# Shaping a minibinder against MiaA

The starting design is a 94-residue minibinder aimed at tRNA (adenosine(37)-N6)-dimethylallyltransferase MiaA from Geodia barretti, possibly just one domain of it. All structures and binding effects here come from computation, not from laboratory measurement.

Target sequence: MKCLVAVIGPTAVGKSRLALRLAQDFDGEIVNSDSRQVYRYMDVGTAKPSSADRSLIRHHLIDIINPDESFSLAVYHKLAGEAIEDIQQRRKLPTGA

Starting binder: GPSPAARRFLRRQRIVRRVLRRYARAHPDEDVSFELIAPARPARPFLRARRVLRRARRIEGPERVRPYIARRDGVVYLIIVLNPSPDFDLSEDQ

Computed backbone of the complex, before any changes:
């Protein structure tokens, strides 16, 4: 039996800070929902998590395409679904396995 | 609103989609997004959801956290709406 947590709100409300704290406290991983953060090399003004935060908690869907590549909302939602499935499959293993 | 391909993804996450749509209607001038956290597989997922909620309330304060717990397809979903307007309401059966 699985548990999934979604934090919903506007971009600037502190959603990412809460999600990071909860992921740390409950041994979780984060799936990025900001369409600007998917691009490699576009780090100014995108509010990407720091290298330290990314080292503490795996973040999916950050820096996954080059700036000259097209990226649609449909592609984002497909990749997010795949990331959720990946996380949940890895979390199926017994404790200590 | 979400694209057709995105609707397939959100159909599996129907509860998140419903809350997201309601939030977007209540806050039309905001770019609405979400963060997903997949905690370690719990022996007692409902208890885990309650503990996550308790922690979220401690971090943000209870007034900034509007919770929503549902169960679908063997998964317990905890949805945290952060800093909602006072009028934001999910009083219909969830």
């Amino acid at each position: 039996m699985k548990c999934l947590v979604a934090v919903i709100g506007p971009t600037a409300v502190g959603k990412s800070r809460l999600a990071l704290r909860l992921a740390q406290d409950f041994d979780g991983e984060i799936v990025n929902s900001d369409s600007r953060q998917v691009y490699r090399y576009m780090d100014v003004g995108t509010a990407k998590p720091s290298s330290a935060d990314r080292s503490l908690i795996r973040h999916h869907l950050i820096d996954i395409i080059n700036p000259d590549e097209s990226f649609s909302l449909a592609v984002y939602h497909k990749l997010a679904g795949e990331a959720i499935e990946d996380i949940q499959q890895r979390r199926k293993l017994p404790t200590g396995a | 609103g979400p694209s057709p391909a995105a609707r397939r993804f959100l159909r599996r996450q129907r509860i998140v989609r419903r809350v997201l749509r309601r939030y977007a209607r209540a806050h039309p001038d905001e770019d609405v997004s979400f963060e997903l956290i997949a905690p370690a597989r719990p022996a007692r997922p409902f208890l885990r959801a309650r503990r996550v909620l308790r922690r979220a309330r401690r971090i943000e304060g209870p007034e900034r956290v509007r919770p929503y717990i549902a169960r679908r397809d063997g998964v317990v979903y905890l949805i945290i709406v952060l800093n909602p307007s006072p009028d934001f309401d999910l009083s219909e059966d969830q």

The binder's first and third strands pair with opposite sides of the target's strand running from Lys2 to Gly9. Its first helix lies against the target's Ile8, His77 and Ile84, and its second against Leu18, Leu22 and Phe26. Each candidate is compared with the baseline, the best design so far.

## L36I+R48F+V75K

What does L36I+R48F+V75K do to the starting design?

Prediction: The modelled interface is about as good as before, so the baseline stays. Strand residue Ile36 keeps its backbone hydrogen bond to the target's Val31 but packs against Leu4 instead of Ala6, Val31 and Ile84. The binder's Phe48 and Lys75 keep their predecessors' partners, suggesting some freedom in side-chain chemistry.

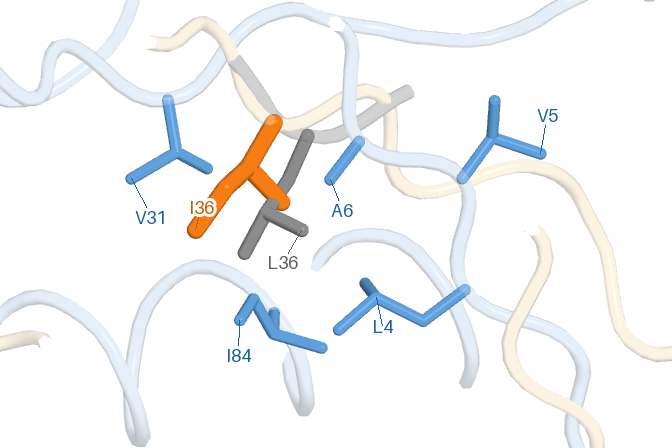
L36I beside the target's Leu4, Val31 and Ile84, with the old side chain gray, the new one orange and target residues blue. These views use one predicted model apiece and draw its polar contacts as dashes; the text counts only contacts that most of the models share.

## E35D+R51Q+I80R

How does E35D+R51Q+I80R fare?

Prediction: Binding is expected to weaken, and the baseline stands. The shorter Asp35, in the first strand, forms a salt bridge with the target's Lys15 but loses the hydrogen bond to Ser16. Gln51 still touches the target's Phe26. Arg80 gives up packing on the target's Val7, and its charge may suit these greasy strands poorly.

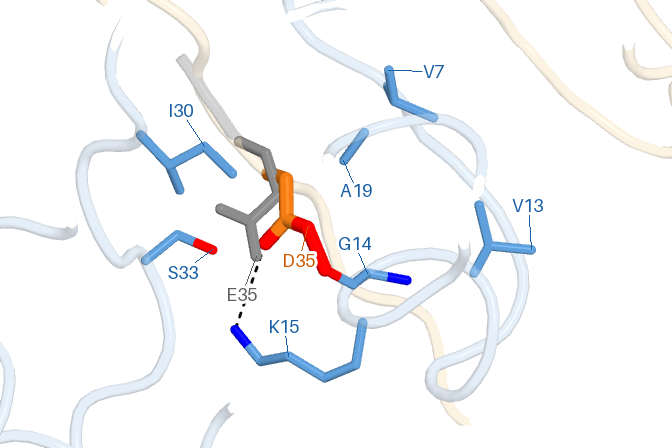
E35D with the target's Val7, Lys15 and Ala19.

## A6V+P45V+V76M

What follows from A6V+P45V+V76M?

Prediction: This is a poorer predicted binder and is dropped. Val45, in the second helix, moves from the target's Met1 to Cys3 and Phe26, while strand residue Met76 adds packing on Met1 and Cys3. The binder's Val6 makes no lasting contact. Its Arg48 loses the target's Phe26 and its Ile37 loses Leu22, so the additions may displace useful packing.

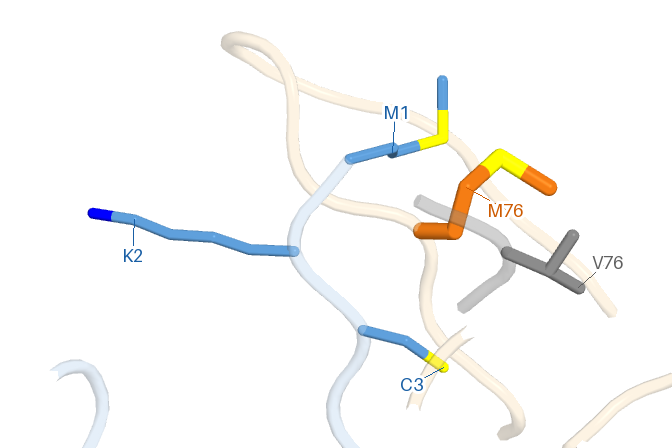
V76M beside the target's Met1, Lys2 and Cys3.

## Q13E+S33G+F34Y

Does Q13E+S33G+F34Y change predicted binding?

Prediction: The modelled interface improves, and all three substitutions enter the baseline. In the first strand, Tyr34 keeps the aromatic packing on the target's Ile8 and adds packing on its Ser33. Gly33 retains the backbone bond to the target's Gly9 but gives up a hydrogen bond to Lys15. Glu13 only grazes the target's His77, though elsewhere on that binder helix Phe9 gains the target's Tyr76 and Arg8 pairs with Glu85. Closer seating of the helix may contribute.

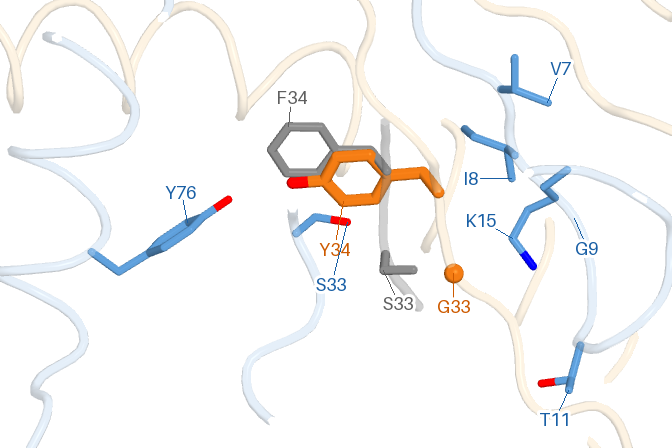
F34Y and S33G near the target's Ile8, Gly9, Lys15 and Ser33.

## G33S+I37L+R41W+R55L

Where does G33S+I37L+R41W+R55L leave the design?

Prediction: Predicted affinity holds roughly steady, and nothing is adopted. The binder's Ser33 recovers the hydrogen bond to the target's Lys15, while Leu37 exchanges the target's Ala23 for Leu22. Loop residue Trp41 merely brushes the surface. Leu55 keeps its helix packing but cannot form the salt bridge with the target's Asp25, so gains and losses may cancel.

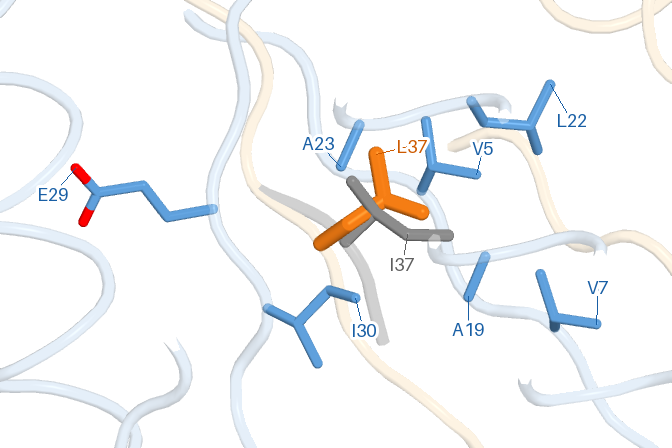
I37L among the target's Val5, Ala19, Leu22 and Ala23.

## R8F+G33R+E35M

What is the effect of R8F+G33R+E35M?

Prediction: Computed binding is essentially unchanged, leaving the baseline in place. Phe8 forfeits the salt bridge to the target's Glu85. Arg33 gains one with the target's Asp34 but sits near its like-charged Arg36. Met35 loses the hydrogen bond to the target's Ser16 and extends to Ile30, so flexible hydrophobic packing may substitute for that polar contact.

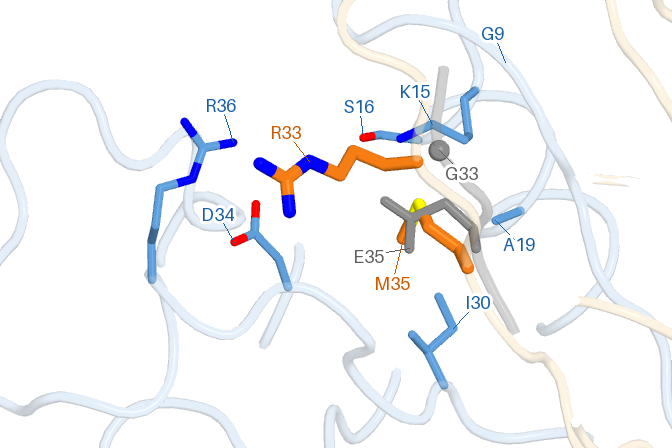
E35M and G33R with the target's Ser16, Ile30, Asp34 and Arg36.

## A6I+V19A+R51P

How does A6I+V19A+R51P compare?

Prediction: Predicted affinity decreases, and the candidate is set aside. Ile6 still touches the target's Lys78. Further along the first helix, the smaller Ala19 hardly reaches the target's Ile8, and the binder's Leu20 loses that contact too. Pro51 keeps the target's Phe26, but proline can strain a helix. Either lost packing or strain could be responsible.

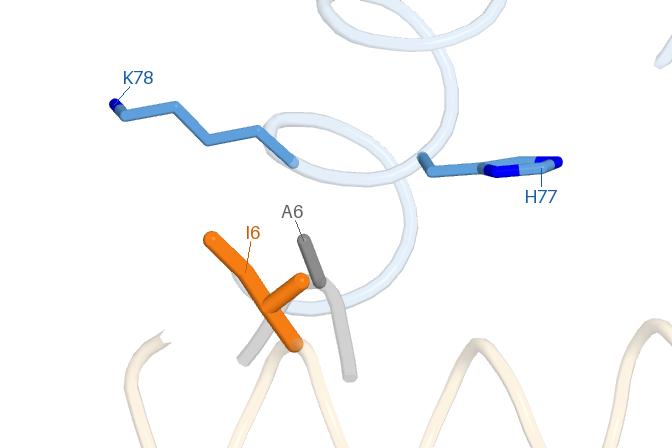
A6I beside the target's His77 and Lys78.

## E30N+R41Q+G74F+L78F

What happens with E30N+R41Q+G74F+L78F?

Prediction: The modelled interface deteriorates sharply, so the baseline remains. The binder adopts a different pose, with loop residues Asn30 and Gln41 losing the target's Pro10 and Gln88, respectively. Phe74 now packs on the target's Lys2, Leu4 and Ile84, and Phe78 adds Cys3 to its Val5 contact. New rings in and beside the third strand may be too bulky for the earlier fit.

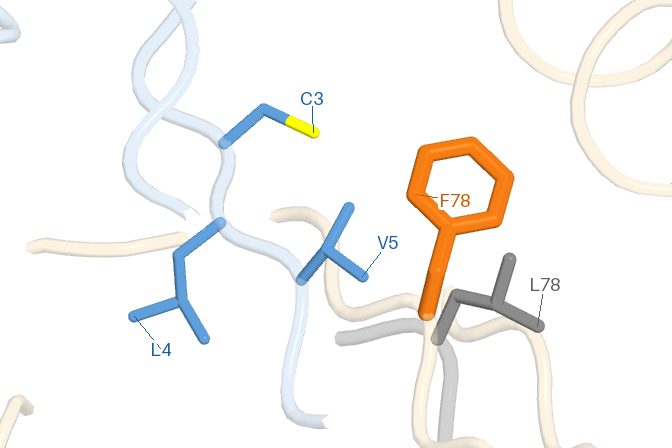
L78F against the target's Cys3, Leu4 and Val5.

## A6Y+R8L+R12S+V32G

Does A6Y+R8L+R12S+V32G alter the picture?

Prediction: The candidate is predicted to bind about as tightly as the baseline and is not kept. The pose shifts, and Tyr6 meets the target's His77 rather than Lys78. Leu8 loses the salt bridge to the target's Glu85, and Gly32 the packing on Gly9. Ser12 removes a positive charge near the target's Lys2, which may offset these losses.

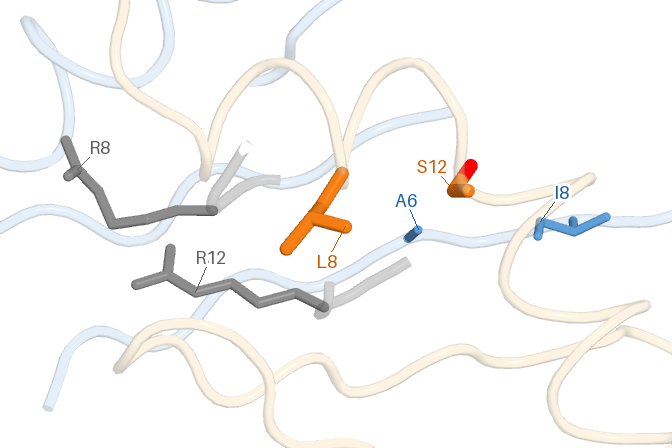
R12S and R8L near the target's Ala6 and Ile8, with the old binder laid onto the new pose.

## L10A+Y77W+I80L

What comes of L10A+Y77W+I80L?

Prediction: This is a better predicted binder and becomes the baseline. In the third strand, the larger Trp77 covers the target's Ala6 as well as Leu4, and Leu80 adds packing on Val7 while preserving its backbone bonds. Ala10 still touches the target's His77. The binder's Tyr34 also gains a hydrogen bond to Tyr76, and its Asp31 a salt bridge to Arg36. Fuller coverage of the target's hydrophobic strand plausibly helps, though no substitution is tested alone.

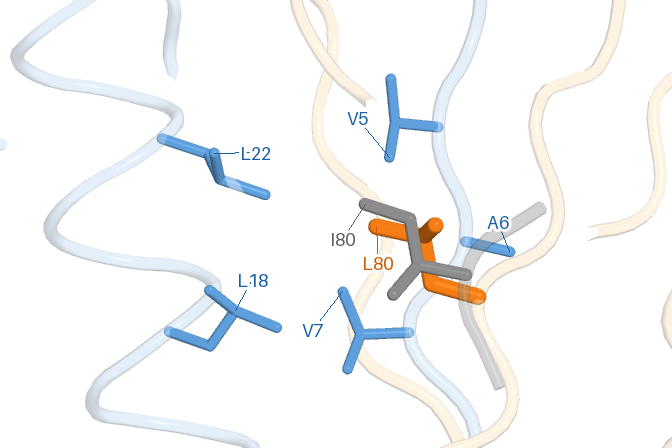
I80L among the target's Val5, Val7, Leu18 and Leu22.

## D31T+R41P+I59L+E60I

How does the interface respond to D31T+R41P+I59L+E60I?

Prediction: Binding is predicted to be much weaker, and the substitutions are discarded. The pose shifts, and loop residue Thr31 loses aspartate's hydrogen bonds to the target's Thr11 and its salt bridge to Arg36. Pro41 has no stable partner, while Leu59 and Ile60 still pack on the target's Leu18. Losing the polar anchor at position 31 is a plausible cause.

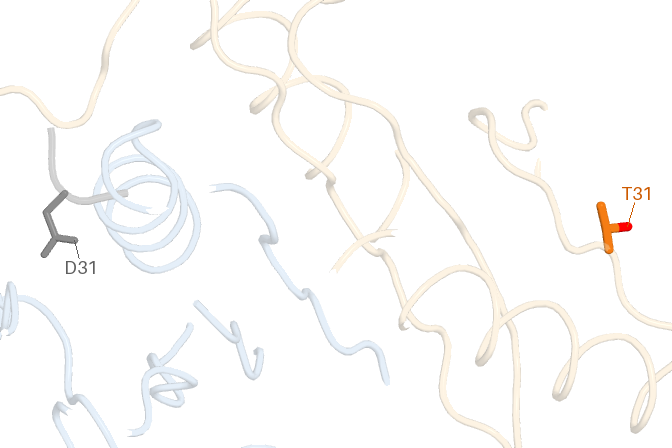
D31T, with the old binder laid onto the new pose and no target residue close enough to draw.

## L36I+P39S+A40P+R41P

What does L36I+P39S+A40P+R41P bring?

Prediction: Predicted affinity increases, and the whole set is carried forward. Ile36 keeps its backbone bond to the target's Val31 and packing on Ile84, which the binder's Ala38 now touches too. In the following loop, Ser39 makes only glancing contacts, Pro40 rests on the target's Arg90 and Pro41 on Gln88. Adjacent prolines may stiffen the loop favorably. L36I and R41P have each appeared before without a gain, so context seems to matter.

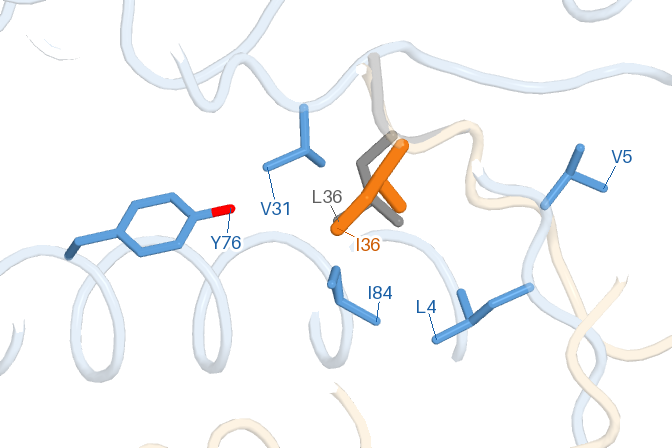
L36I with the target's Leu4, Val31 and Ile84.

## E13R+I37L+P40K

What is the result of E13R+I37L+P40K?

Prediction: The set is predicted to impair binding severely and is rejected. Arg13 loses the hydrogen bond that Glu13 by now makes to the target's His77. Leu37 no longer holds the target's Val5 or the helix around Ala19, and Lys40 leaves the like-charged Arg90. Since I37L appeared earlier in a neutral candidate, charge and loop flexibility may share the blame.

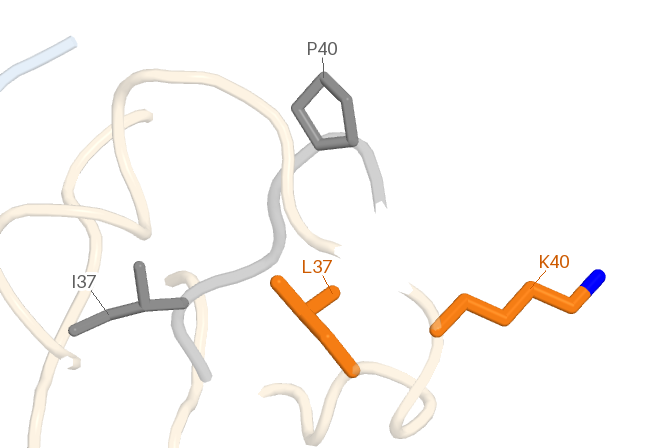
I37L and P40K, with the old binder laid onto the new pose and no target residue near enough to show.

## E35F+R48D+V52E

How does E35F+R48D+V52E turn out?

Prediction: The modelled interface deteriorates drastically, and the baseline is retained. No reliable placement emerges, so new contacts cannot be read. Phe35 cannot reproduce glutamate's polar bonds to the target's Lys15 and Ser16. Asp48 and Glu52 put negative charges where the second helix packed on the target's Phe26 and, for Val52, on Val5 and Leu22, which is probably costly.

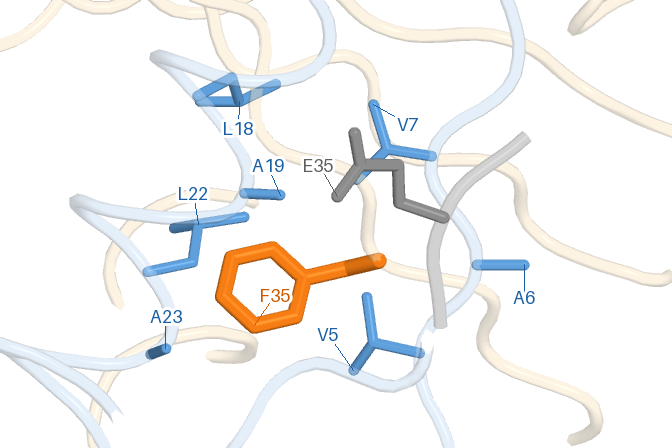
E35F near the target's Val7, Leu18 and Ala19, with the variant laid onto the baseline's pose.

## A5G+E35F+V52M+N83I

And what about A5G+E35F+V52M+N83I?

Prediction: The candidate is predicted to bind more weakly and is not adopted. Phe35 packs on the target's Lys15, Ser16 and Ile30 without the polar bonds, and Met52 loses Leu22. Gly5 and Ile83 replace residues with little contact. The binder's Tyr34 also loses its bond to Tyr76. As methionine was tolerated at position 35, the rigid ring may matter more than the missing charge.

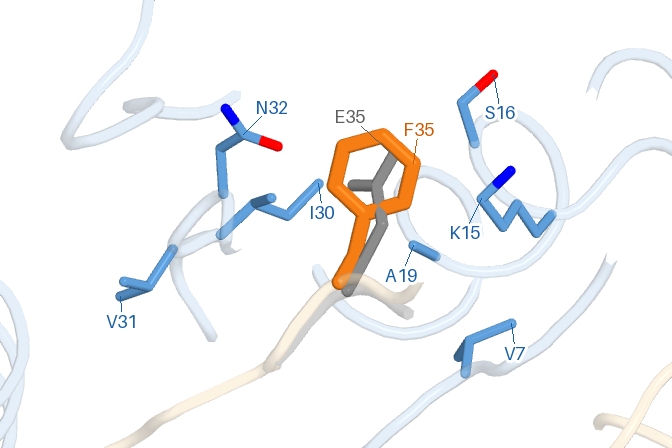
E35F beside the target's Lys15, Ser16 and Ile30.

## I37L+P40L+L78F

What does I37L+P40L+L78F do?

Prediction: Predicted affinity decreases steeply, and the baseline holds. Leu37 trades the target's Ala19 for Gly28, Leu40 moves from Arg90 to Arg91, and Phe78 again reaches Cys3. The binder's Val52 loses the target's Val5 and its Arg48 loses Phe26, suggesting that the ring crowds the second helix. Both candidates containing L78F fare much worse, though neither isolates it.

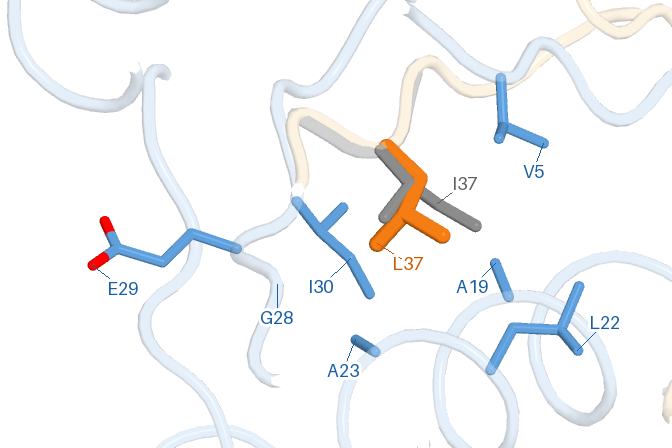
I37L among the target's Val5, Ala19, Leu22 and Gly28.

## The resulting design

The best design combines Q13E+S33G+F34Y, L10A+Y77W+I80L and L36I+P39S+A40P+R41P. It is a far better predicted binder than the start, with a confidently modelled interface.

Final binder: GPSPAARRFARRERIVRRVLRRYARAHPDEDVGYEIIASPPPARPFLRARRVLRRARRIEGPERVRPYIARRDGVVWLILVLNPSPDFDLSEDQ

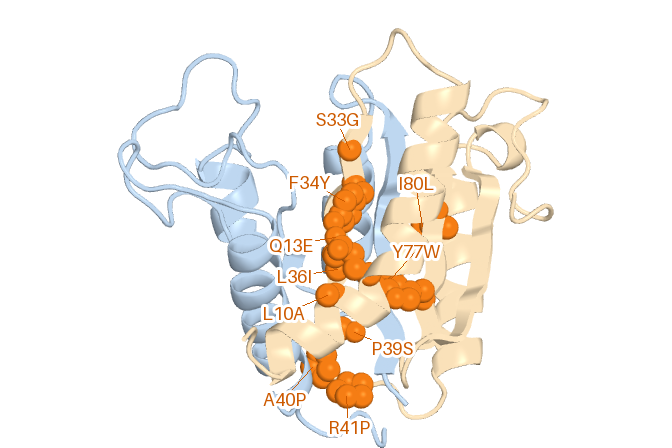
The final complex, with the target pale blue, the binder pale orange and side chains that differ from the start as orange spheres.

## What does this target want from a binder?

The predictions favor backbone pairing on both sides of the target's first strand, through binder positions 33 to 37 and 74 to 82, with hydrophobic side chains packed around it. These include aromatic Tyr34 and Trp77 and aliphatic Ile36, Ile37, Leu78 and Leu80. On the binder's helices, Phe9 covers the target's Tyr76 to Ile84 stretch, Val19 and Leu20 cover Ile8, and Val52 fits against Val5, Leu22 and Phe26.

At the polar edges, the models favor the binder's Asp31 facing the target's Thr11 and Arg36, Glu35 facing Lys15 and Ser16, and Glu13 facing His77, along with prolines at loop positions 40 and 41. Binder positions 8 and 33 appear permissive.

Because substitutions come in groups, the cautions are inferences. The predictions argue against phenylalanine at binder positions 35 or 78, charge at 52 or 80, shrinking Val19 and removing Asp31.